Student: What surface does this nanobody cover on its target, GTP pyrophosphokinase?

The target sequence: MSSLERAIALAAQAHAGQVDKGGAPYILHPLRVMLRLTHPEARIVAVLHDVLEDCPITPEQLRGEGFSEEVLAALLALTKVAGEDYPAFIRRAGANPLARQVKLADLAENSDLSRIPEPGAEDLRRLEKYRQATDYLNSLACD

The starting nanobody: QVQLQESGGGLVQAGGSLRLSCAASGNTSSVGSMGWYRQAPGKEREFVAAILPLGGTFYADSVKGRFTISRDNAKNTVYLQMNSLKPEDTAVYYCASGRRGYWGQGTQVTVSS

The predicted pose of the binder on its target:
Amino acid sequence: MSSLERAIALAAQAHAGQVDKGGAPYILHPLRVMLRLTHPEARIVAVLHDVLEDCPITPEQLRGEGFSEEVLAALLALTKVAGEDYPAFIRRAGANPLARQVKLADLAENSDLSRIPEPGAEDLRRLEKYRQATDYLNSLACD
Amino acid sequence: QVQLQESGGGLVQAGGSLRLSCAASGNTSSVGSMGWYRQAPGKEREFVAAILPLGGTFYADSVKGRFTISRDNAKNTVYLQMNSLKPEDTAVYYCASGRRGYWGQGTQVTVSS
């Protein structure tokens, strides 16, 4: 069974050299998302949540690393599929309780205006999209 | 922007070997993980192998022990050494960058029985 330390090491290896829009090391994003959570499996999912989307490795390779089926199912729920519109993706992510927690943390991190000092019109449109997704996902927790 | 160019494909007899190369050009500082996929006629594109920037490797079960992925960071090139080739390895082989959307044009590998 794999550990949080193994997940962090794998994500760091996979994202090495990748930068965000502001030129910072991309690995900082999944680390910040992970730090918003306290549940151990949620932290593992958070730190790995972009590996399947941004790296040419598959769920089978992650299973071979010892990650649980619960972690893998959540990672798949957090990975957009071809042709899926954003509301459909959010509904699918919300249907998995572990993925839902991680997606809420991811949305909170992406909505942090302190890292966008002069937001333009596109930034504000993304923030509204994120607010709507957050409201939807929170509504499921009350159901 | 990253451009990926495959080479080294061809026709080979079963049991033979080929070495594929994938040279990355453009903004190579952002290439990241690199890998190989393949697509046989009438089948979906399937994973073959990947190598992470810091050296970790992954292989599909169907090629493990026969194929070896490696990289030369100085040349921004990834290699796939394919040994003990079988007719079922016949496919177009595509190089992929870790960031989605970067694929090569593909190189044909044909293994005759």
């Amino acid at each position: 069974m794999s550990s949080l330390e193994r997940a962090i090491a794998l994500a760091a290896q996979a994202h090495a050299g990748q930068v965000d829009k502001g030129g910072a090391p991309y690995i900082l994003h999944p680390l910040r998302v992970m730090l918003r959570l306290t549940h151990p499996e949620a932290r593992i999912v958070a730190v790995l949540h972009d590996v399947l989307e941004d790296c040419p490795i598959t769920p089978e390779q992650l299973r071979g690393e010892g990650f649980s089926e619960e972690v893998l199912a959540a990672l798949l729920a957090l990975t957009k599929v071809a042709g899926e519109d954003y509301p459909a993706f959010i509904r699918r992510a919300g249907a998995n309780p572990l993925a839902r927690q991680v997606k809420l943390a991811d949305l909170a991190e992406n909505s942090d205006l302190s890292r966008i000092p002069e937001p333009g019109a596109e930034d504000l449109r993304r923030l509204e999209k994120y607010r709507q997704a957050t409201d939807y996902l929170n509504s499921l927790a009350c159901d | 922007q990253v451009q990926l160019q495959e080479s080294g494909g061809g026709l080979v007899q079963a049991g033979g070997s080929l070495r594929l190369s994938c040279a990355a050009s453009g903004n190579t500082s952002s290439v990241g993980s690199m890998g190989w996929y393949r697509q046989a006629p009438g089948k979906e594109r399937e994973f073959v192998a990947a190598i992470l920037p810091l050296g970790g490797t992954f292989y599909a079960d169907s090629v493990k022990g026969r194929f070896t992925i490696s990289r030369d960071n100085a040349k921004n090139t990834v290699y796939l050494q394919m040994n003990s080739l079988k007719p079922e390895d016949t496919a177009v082989y595509y190089c992929a960058s870790g960031r989605r959307g970067y694929w090569g044009q593909g190189t044909q590998v044909t293994v005759s029985s």

Tutor: It covers a helical stretch near the target's N-terminus, including Leu10, Gln13 and Ala14, and the loop that follows. It also spans a second segment, where the loop residues Cys55, Pro56 and Ile57 lie between Glu53 and Asp54 on one side and Gln61 and Glu65 on the other. Numbering is sequential along each chain, with no antibody scheme. All structures and outcomes here are computed predictions, not laboratory measurements.

Student: What does G56S, in the binder's CDR2, do?

Tutor: It is predicted to bind more tightly than the starting design. The binder's Gly56 only grazes target Gln13, whereas serine forms a hydrogen bond with it. A small hydroxyl suits that polar amide, which probably explains the gain. This mutant becomes the baseline, the design that mutations are added to and compared with.

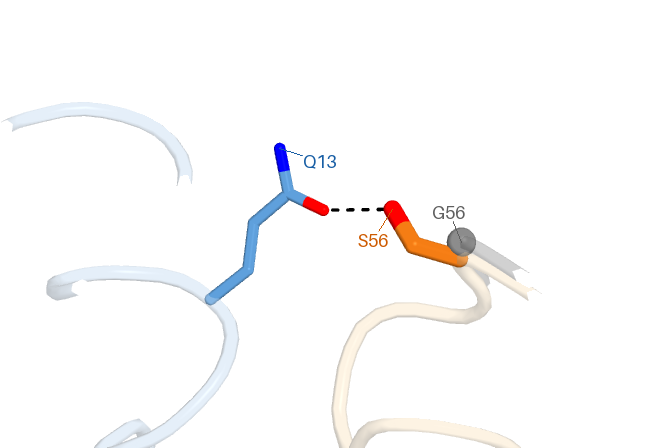
G56S beside target Gln13, with the old side chain in gray, the new one in orange and target residues in blue. Each close-up shows one of several predicted models, with close polar atoms joined by dashes; the text goes by what most predictions agree on, which may be fewer bonds.

Student: And L52R, in the same loop?

Tutor: That is a large predicted loss. The binder's Leu52 rests against target Gln13 and Ala14, and with arginine the model finds no convincing way to seat the nanobody. A long, charged side chain is probably hard to accommodate in this largely nonpolar spot. The baseline keeps leucine.

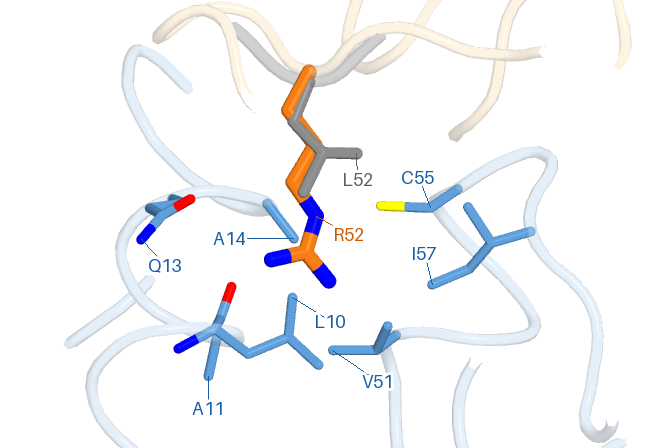
L52R laid onto the earlier design's pose, with target Leu10, Ala11, Gln13, Ala14, Val51, Cys55 and Ile57.

Student: How does F58H, also in CDR2, fare?

Tutor: The mutant is predicted to bind much more weakly. The binder's Phe58 lies across target Leu10, Ile57, Gln61 and Glu65, while the histidine version has no reliable placement. Histidine keeps a flat ring, but a smaller and more polar one, likely a poorer partner for leucine and isoleucine. Phe58 stays.

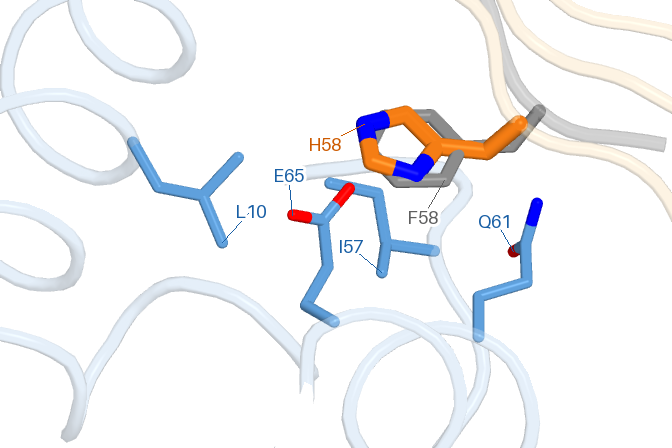
F58H with target Leu10, Ile57, Gln61 and Glu65.

Student: What about A50Q in CDR2?

Tutor: A large loss is predicted, so it is not kept. In the baseline, the binder's Ala50 makes only light contact with target Pro56 and Ile57. With glutamine, the arrangement of the complex becomes uncertain. The longer side chain may crowd those nonpolar residues, which offer its amide little to pair with.

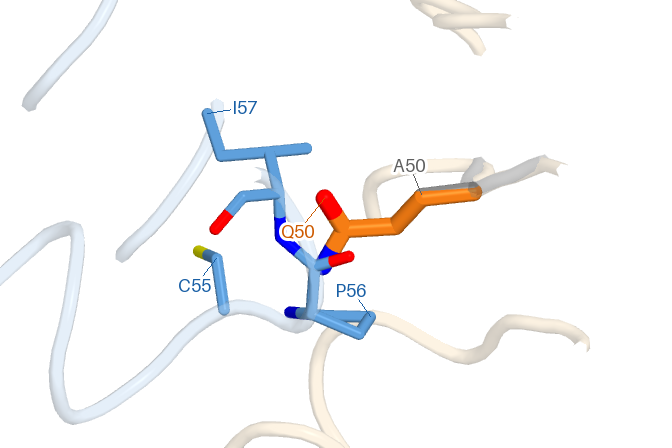
A50Q overlaid on the earlier design's pose, near target Cys55, Pro56 and Ile57.

Student: What happens in CDR1 with S33K?

Tutor: Predicted binding is far weaker. The binder's Ser33 sits against target Cys55 and Pro56, and the lysine mutant yields no trustworthy complex. The target has acidic residues nearby, but lysine's length and charge may be a poor fit directly against this loop. Serine remains.

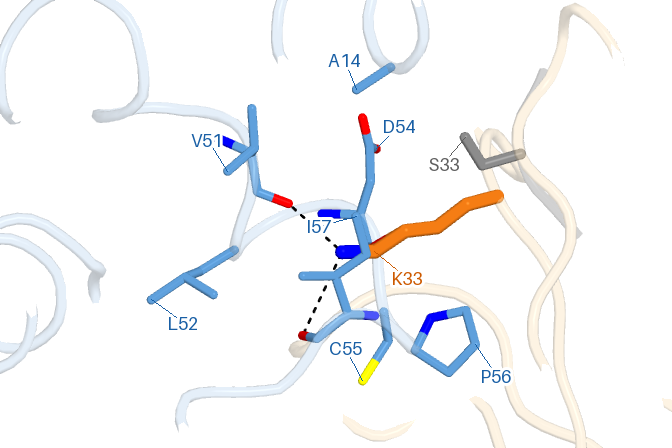
S33K among the target's Ala14, Val51, Leu52, Asp54, Cys55, Pro56 and Ile57.

Student: Back at binder position 52, what does L52W give?

Tutor: It gives a large predicted loss and is dropped. Leucine's packing against target Gln13 and Ala14 gives way to a placement too uncertain to interpret. Tryptophan is largely hydrophobic, so greasiness alone seems insufficient here; its double ring may exceed the available room.

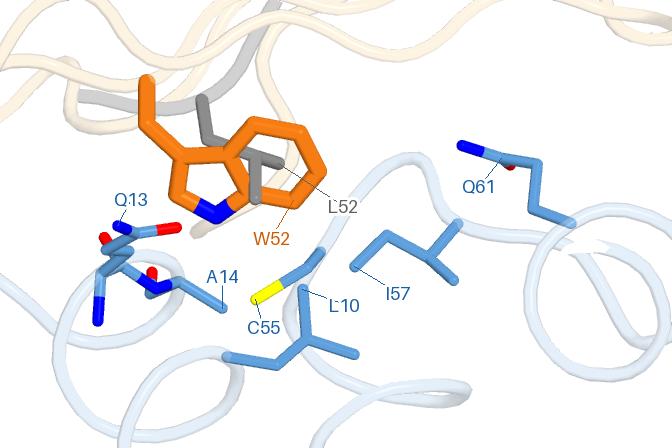
L52W with target Leu10, Gln13, Ala14, Cys55, Ile57 and Gln61.

Student: And F58V?

Tutor: This mutant is expected to bind much more weakly, so the baseline is unchanged. Valine is nonpolar, but probably too short to span target Leu10, Ile57, Gln61 and Glu65 as phenylalanine does, and no dependable complex emerges. Together with histidine, it suggests that the position needs both breadth and hydrophobicity.

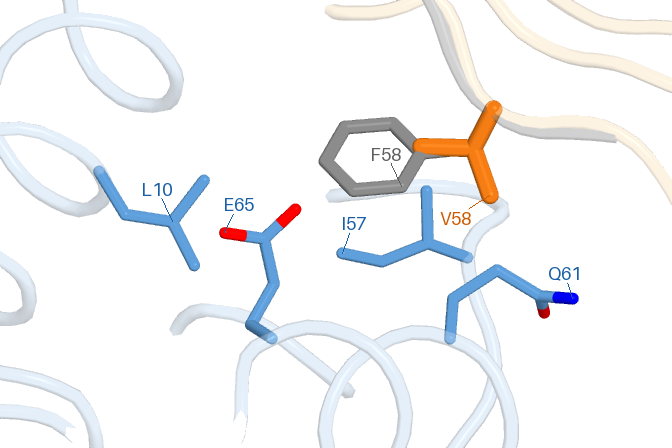
F58V placed on the earlier design's pose, beside target Leu10, Ile57, Gln61 and Glu65.

Student: What comes of G35A in CDR1?

Tutor: The prediction is a large loss. The binder's Gly35 just brushes target Pro56, yet one added methyl group leaves the model unsure where the nanobody sits. So faint a contact does not explain this by itself. Glycine may leave necessary room for the proline or neighboring binder residues, and it is retained.

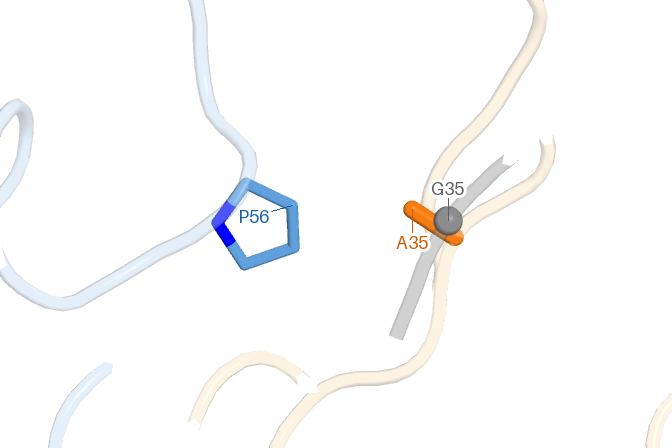
G35A next to target Pro56.

Student: How about R99E in CDR3?

Tutor: It is predicted to bind more weakly, though the drop is less severe than the previous ones. The binder's Arg99 lies against target Gln18 and shares a backbone hydrogen bond with target Asp54. Glutamate could in principle keep that bond, but its complex is not placed with confidence. Negative charge near the acidic Asp54 is a plausible cause. Arg99 stays.

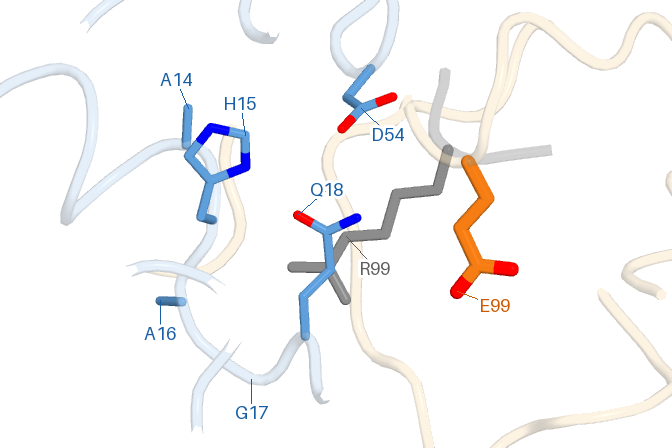
R99E with target Ala14, His15, Ala16, Gly17, Gln18 and Asp54.

Student: What does L52F do?

Tutor: Here the prediction is a gain. Phenylalanine keeps leucine's contacts with target Gln13 and Ala14 and also reaches target Leu10, Cys55 and Ile57, bridging the two covered segments. The binder's framework Phe47 picks up a contact with target Ile57 too. A single nonpolar ring seems to fill the space better than leucine, without tryptophan's bulk or arginine's charge. The baseline now carries G56S + L52F.

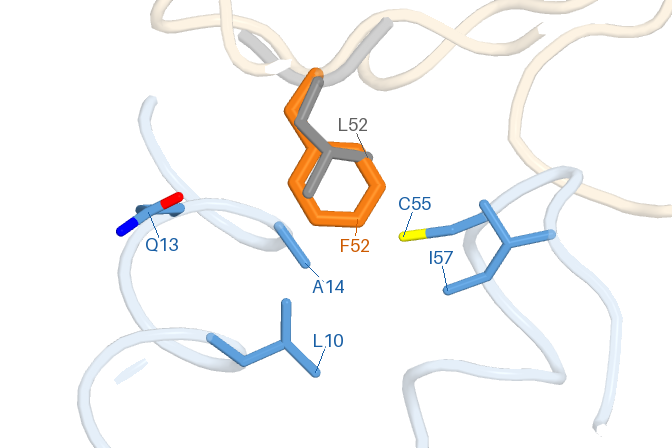
L52F with target Leu10, Gln13, Ala14, Cys55 and Ile57.

Student: On that baseline, what is the result of S33I?

Tutor: Much weaker binding is predicted, and it is discarded. The binder's Ser33 still nestles against target Cys55 and Pro56, while isoleucine produces no credible docking. Although its chemistry should suit those nonpolar neighbors, its branched bulk probably does not fit.

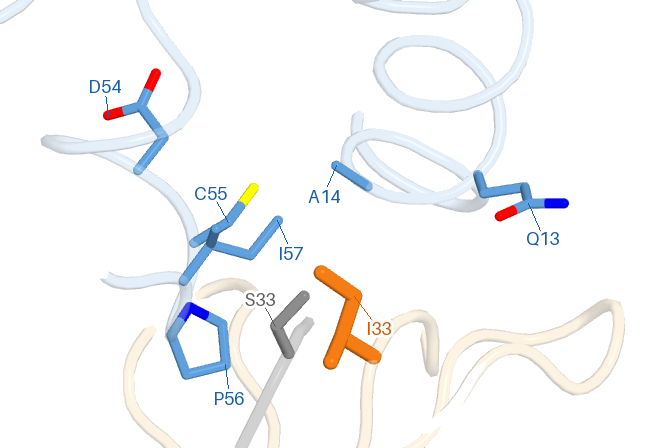
S33I beside target Gln13, Ala14, Asp54, Cys55, Pro56 and Ile57.

Student: And S33T?

Tutor: That too is a large predicted loss. Threonine keeps the hydroxyl and adds only a methyl, yet serine's fit against target Cys55 and Pro56 is replaced by an uncertain complex. Lysine, isoleucine and threonine differ in chemistry but are all larger than serine, so limited space is the simplest inference. The baseline keeps Ser33.

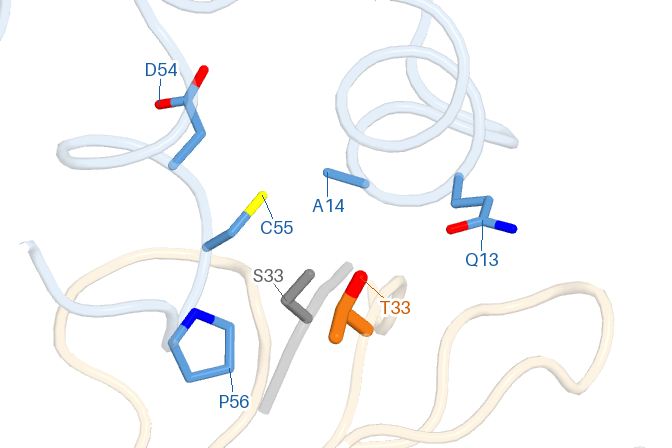
S33T beside target Gln13, Ala14, Asp54, Cys55 and Pro56.

Student: In CDR3, how does G98F turn out?

Tutor: It is predicted to bind far more weakly and is not carried forward. In this baseline, the binder's Gly98 makes a backbone-to-backbone hydrogen bond with target Asp54. With phenylalanine, the model cannot settle on a binding position. A ring could obstruct the close approach that the two main chains need.

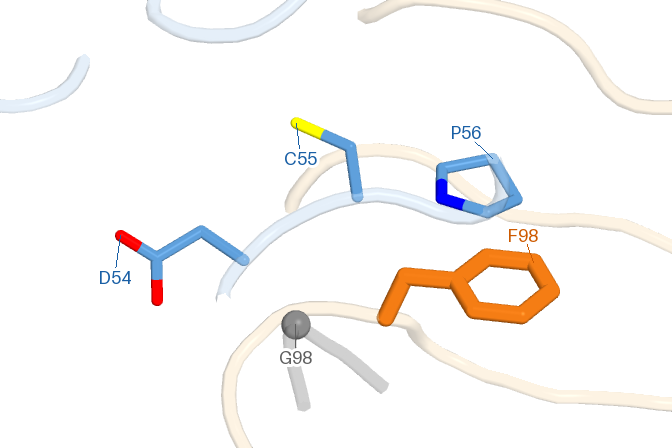
G98F near target Asp54, Cys55 and Pro56.

Student: What about G98V?

Tutor: Again the predicted loss is large. Valine is smaller than phenylalanine, but it also gives no reliable complex in which to look for the bond to target Asp54. Either side chain may get in the way, or the loop may need a backbone shape that glycine adopts most easily. Gly98 remains.

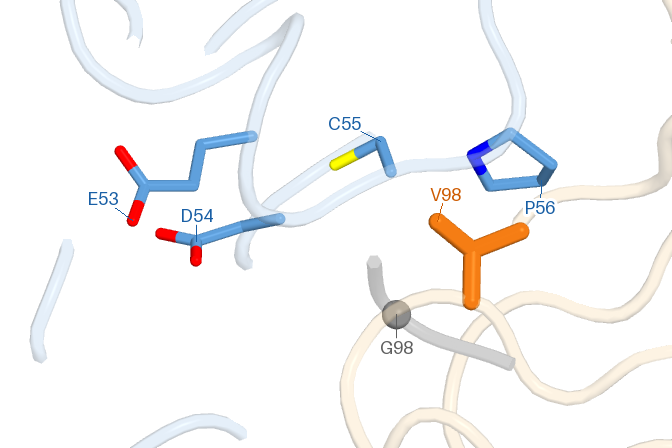
G98V near target Glu53, Asp54, Cys55 and Pro56.

Student: What happens with S56Y in CDR2?

Tutor: The mutant is predicted to bind much more tightly. Serine's hydrogen bond to target Gln13 is exchanged for hydrogen bonds to target Arg6 and Glu65, and the tyrosine packs against target Leu10, Gln13 and Glu65. Its ring can cover nonpolar surface while its hydroxyl reaches charged groups beyond serine's range. That combination apparently outweighs a lost contact between binder Phe47 and target Thr58. The new baseline has Phe52 and Tyr56.

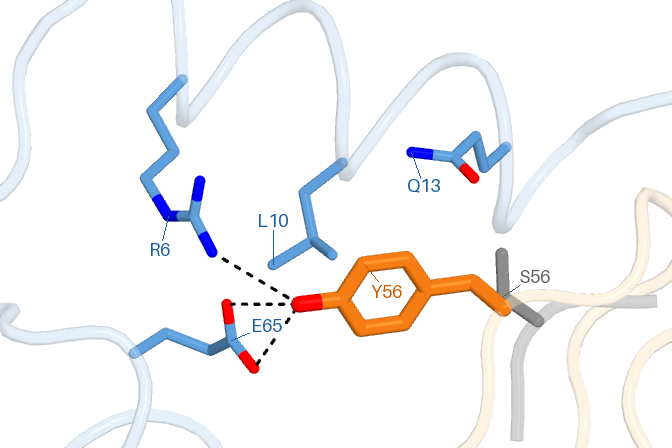
S56Y with target Arg6, Leu10, Gln13 and Glu65.

Student: And A50W?

Tutor: It brings a large predicted loss. Where alanine only skims target Pro56 and Ile57, tryptophan packs against both and against target Cys55, and binder Phe47 gains a contact with Pro56. However, binder Ser33 loses its contact with target Cys55, and binder Tyr37 loses its hydrogen bond to the backbone of target Pro56. The big ring seems to displace the loop from its existing partners, so the added packing is a poor trade. As with glutamine, extra size is the likely problem, and Ala50 stays.

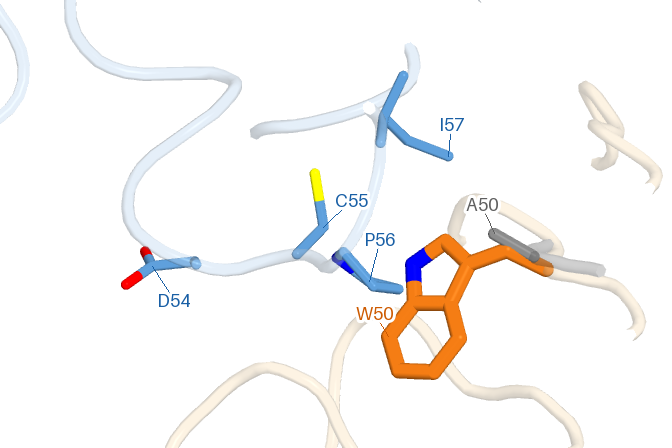
A50W against target Asp54, Cys55, Pro56 and Ile57.

Student: Which design comes out best overall?

Tutor: The one that differs from the start by L52F + G56Y, with position 56 having passed through serine. It is predicted to bind much more tightly than the starting nanobody, and its interface is modelled with confidence.

Its sequence: QVQLQESGGGLVQAGGSLRLSCAASGNTSSVGSMGWYRQAPGKEREFVAAIFPLGYTFYADSVKGRFTISRDNAKNTVYLQMNSLKPEDTAVYYCASGRRGYWGQGTQVTVSS

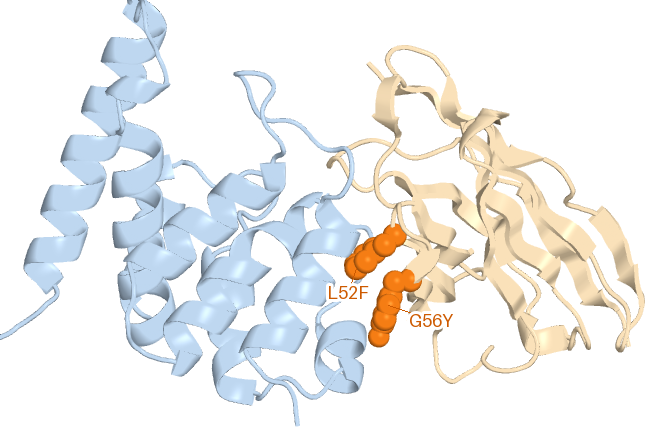
The whole final complex, with the target in pale blue, the binder in pale orange and the side chains that differ from the start as orange spheres.

Student: So what does this target want from a binder?

Tutor: The predictions favor three aromatic side chains in CDR2. Binder Phe52 bridges the target's first helix and its Cys55 and Ile57. Binder Tyr56 covers target Leu10 and Gln13 while hydrogen bonding to Arg6 and Glu65, and binder Phe58 lies over target Ile57, Gln61 and Glu65. The particular ring matters: tryptophan or arginine at 52, and histidine or valine at 58, are all disfavored.

Around the target loop at Cys55 and Pro56, the predictions favor keeping binder Ser33, Gly35, Ala50 and Gly98 small. That seems to let the target's backbone come close enough for hydrogen bonds, which in the final model join binder Tyr37 to target Pro56 and binder Gly98 to target Cys55. Binder Ser30, Phe47, Pro53, Leu54 and Arg100 also contribute contacts, though their preferences are untested. The changes to avoid are added bulk at the four small positions, even a single methyl at 33 or 35, and an acidic side chain at 99, near the target's Asp54.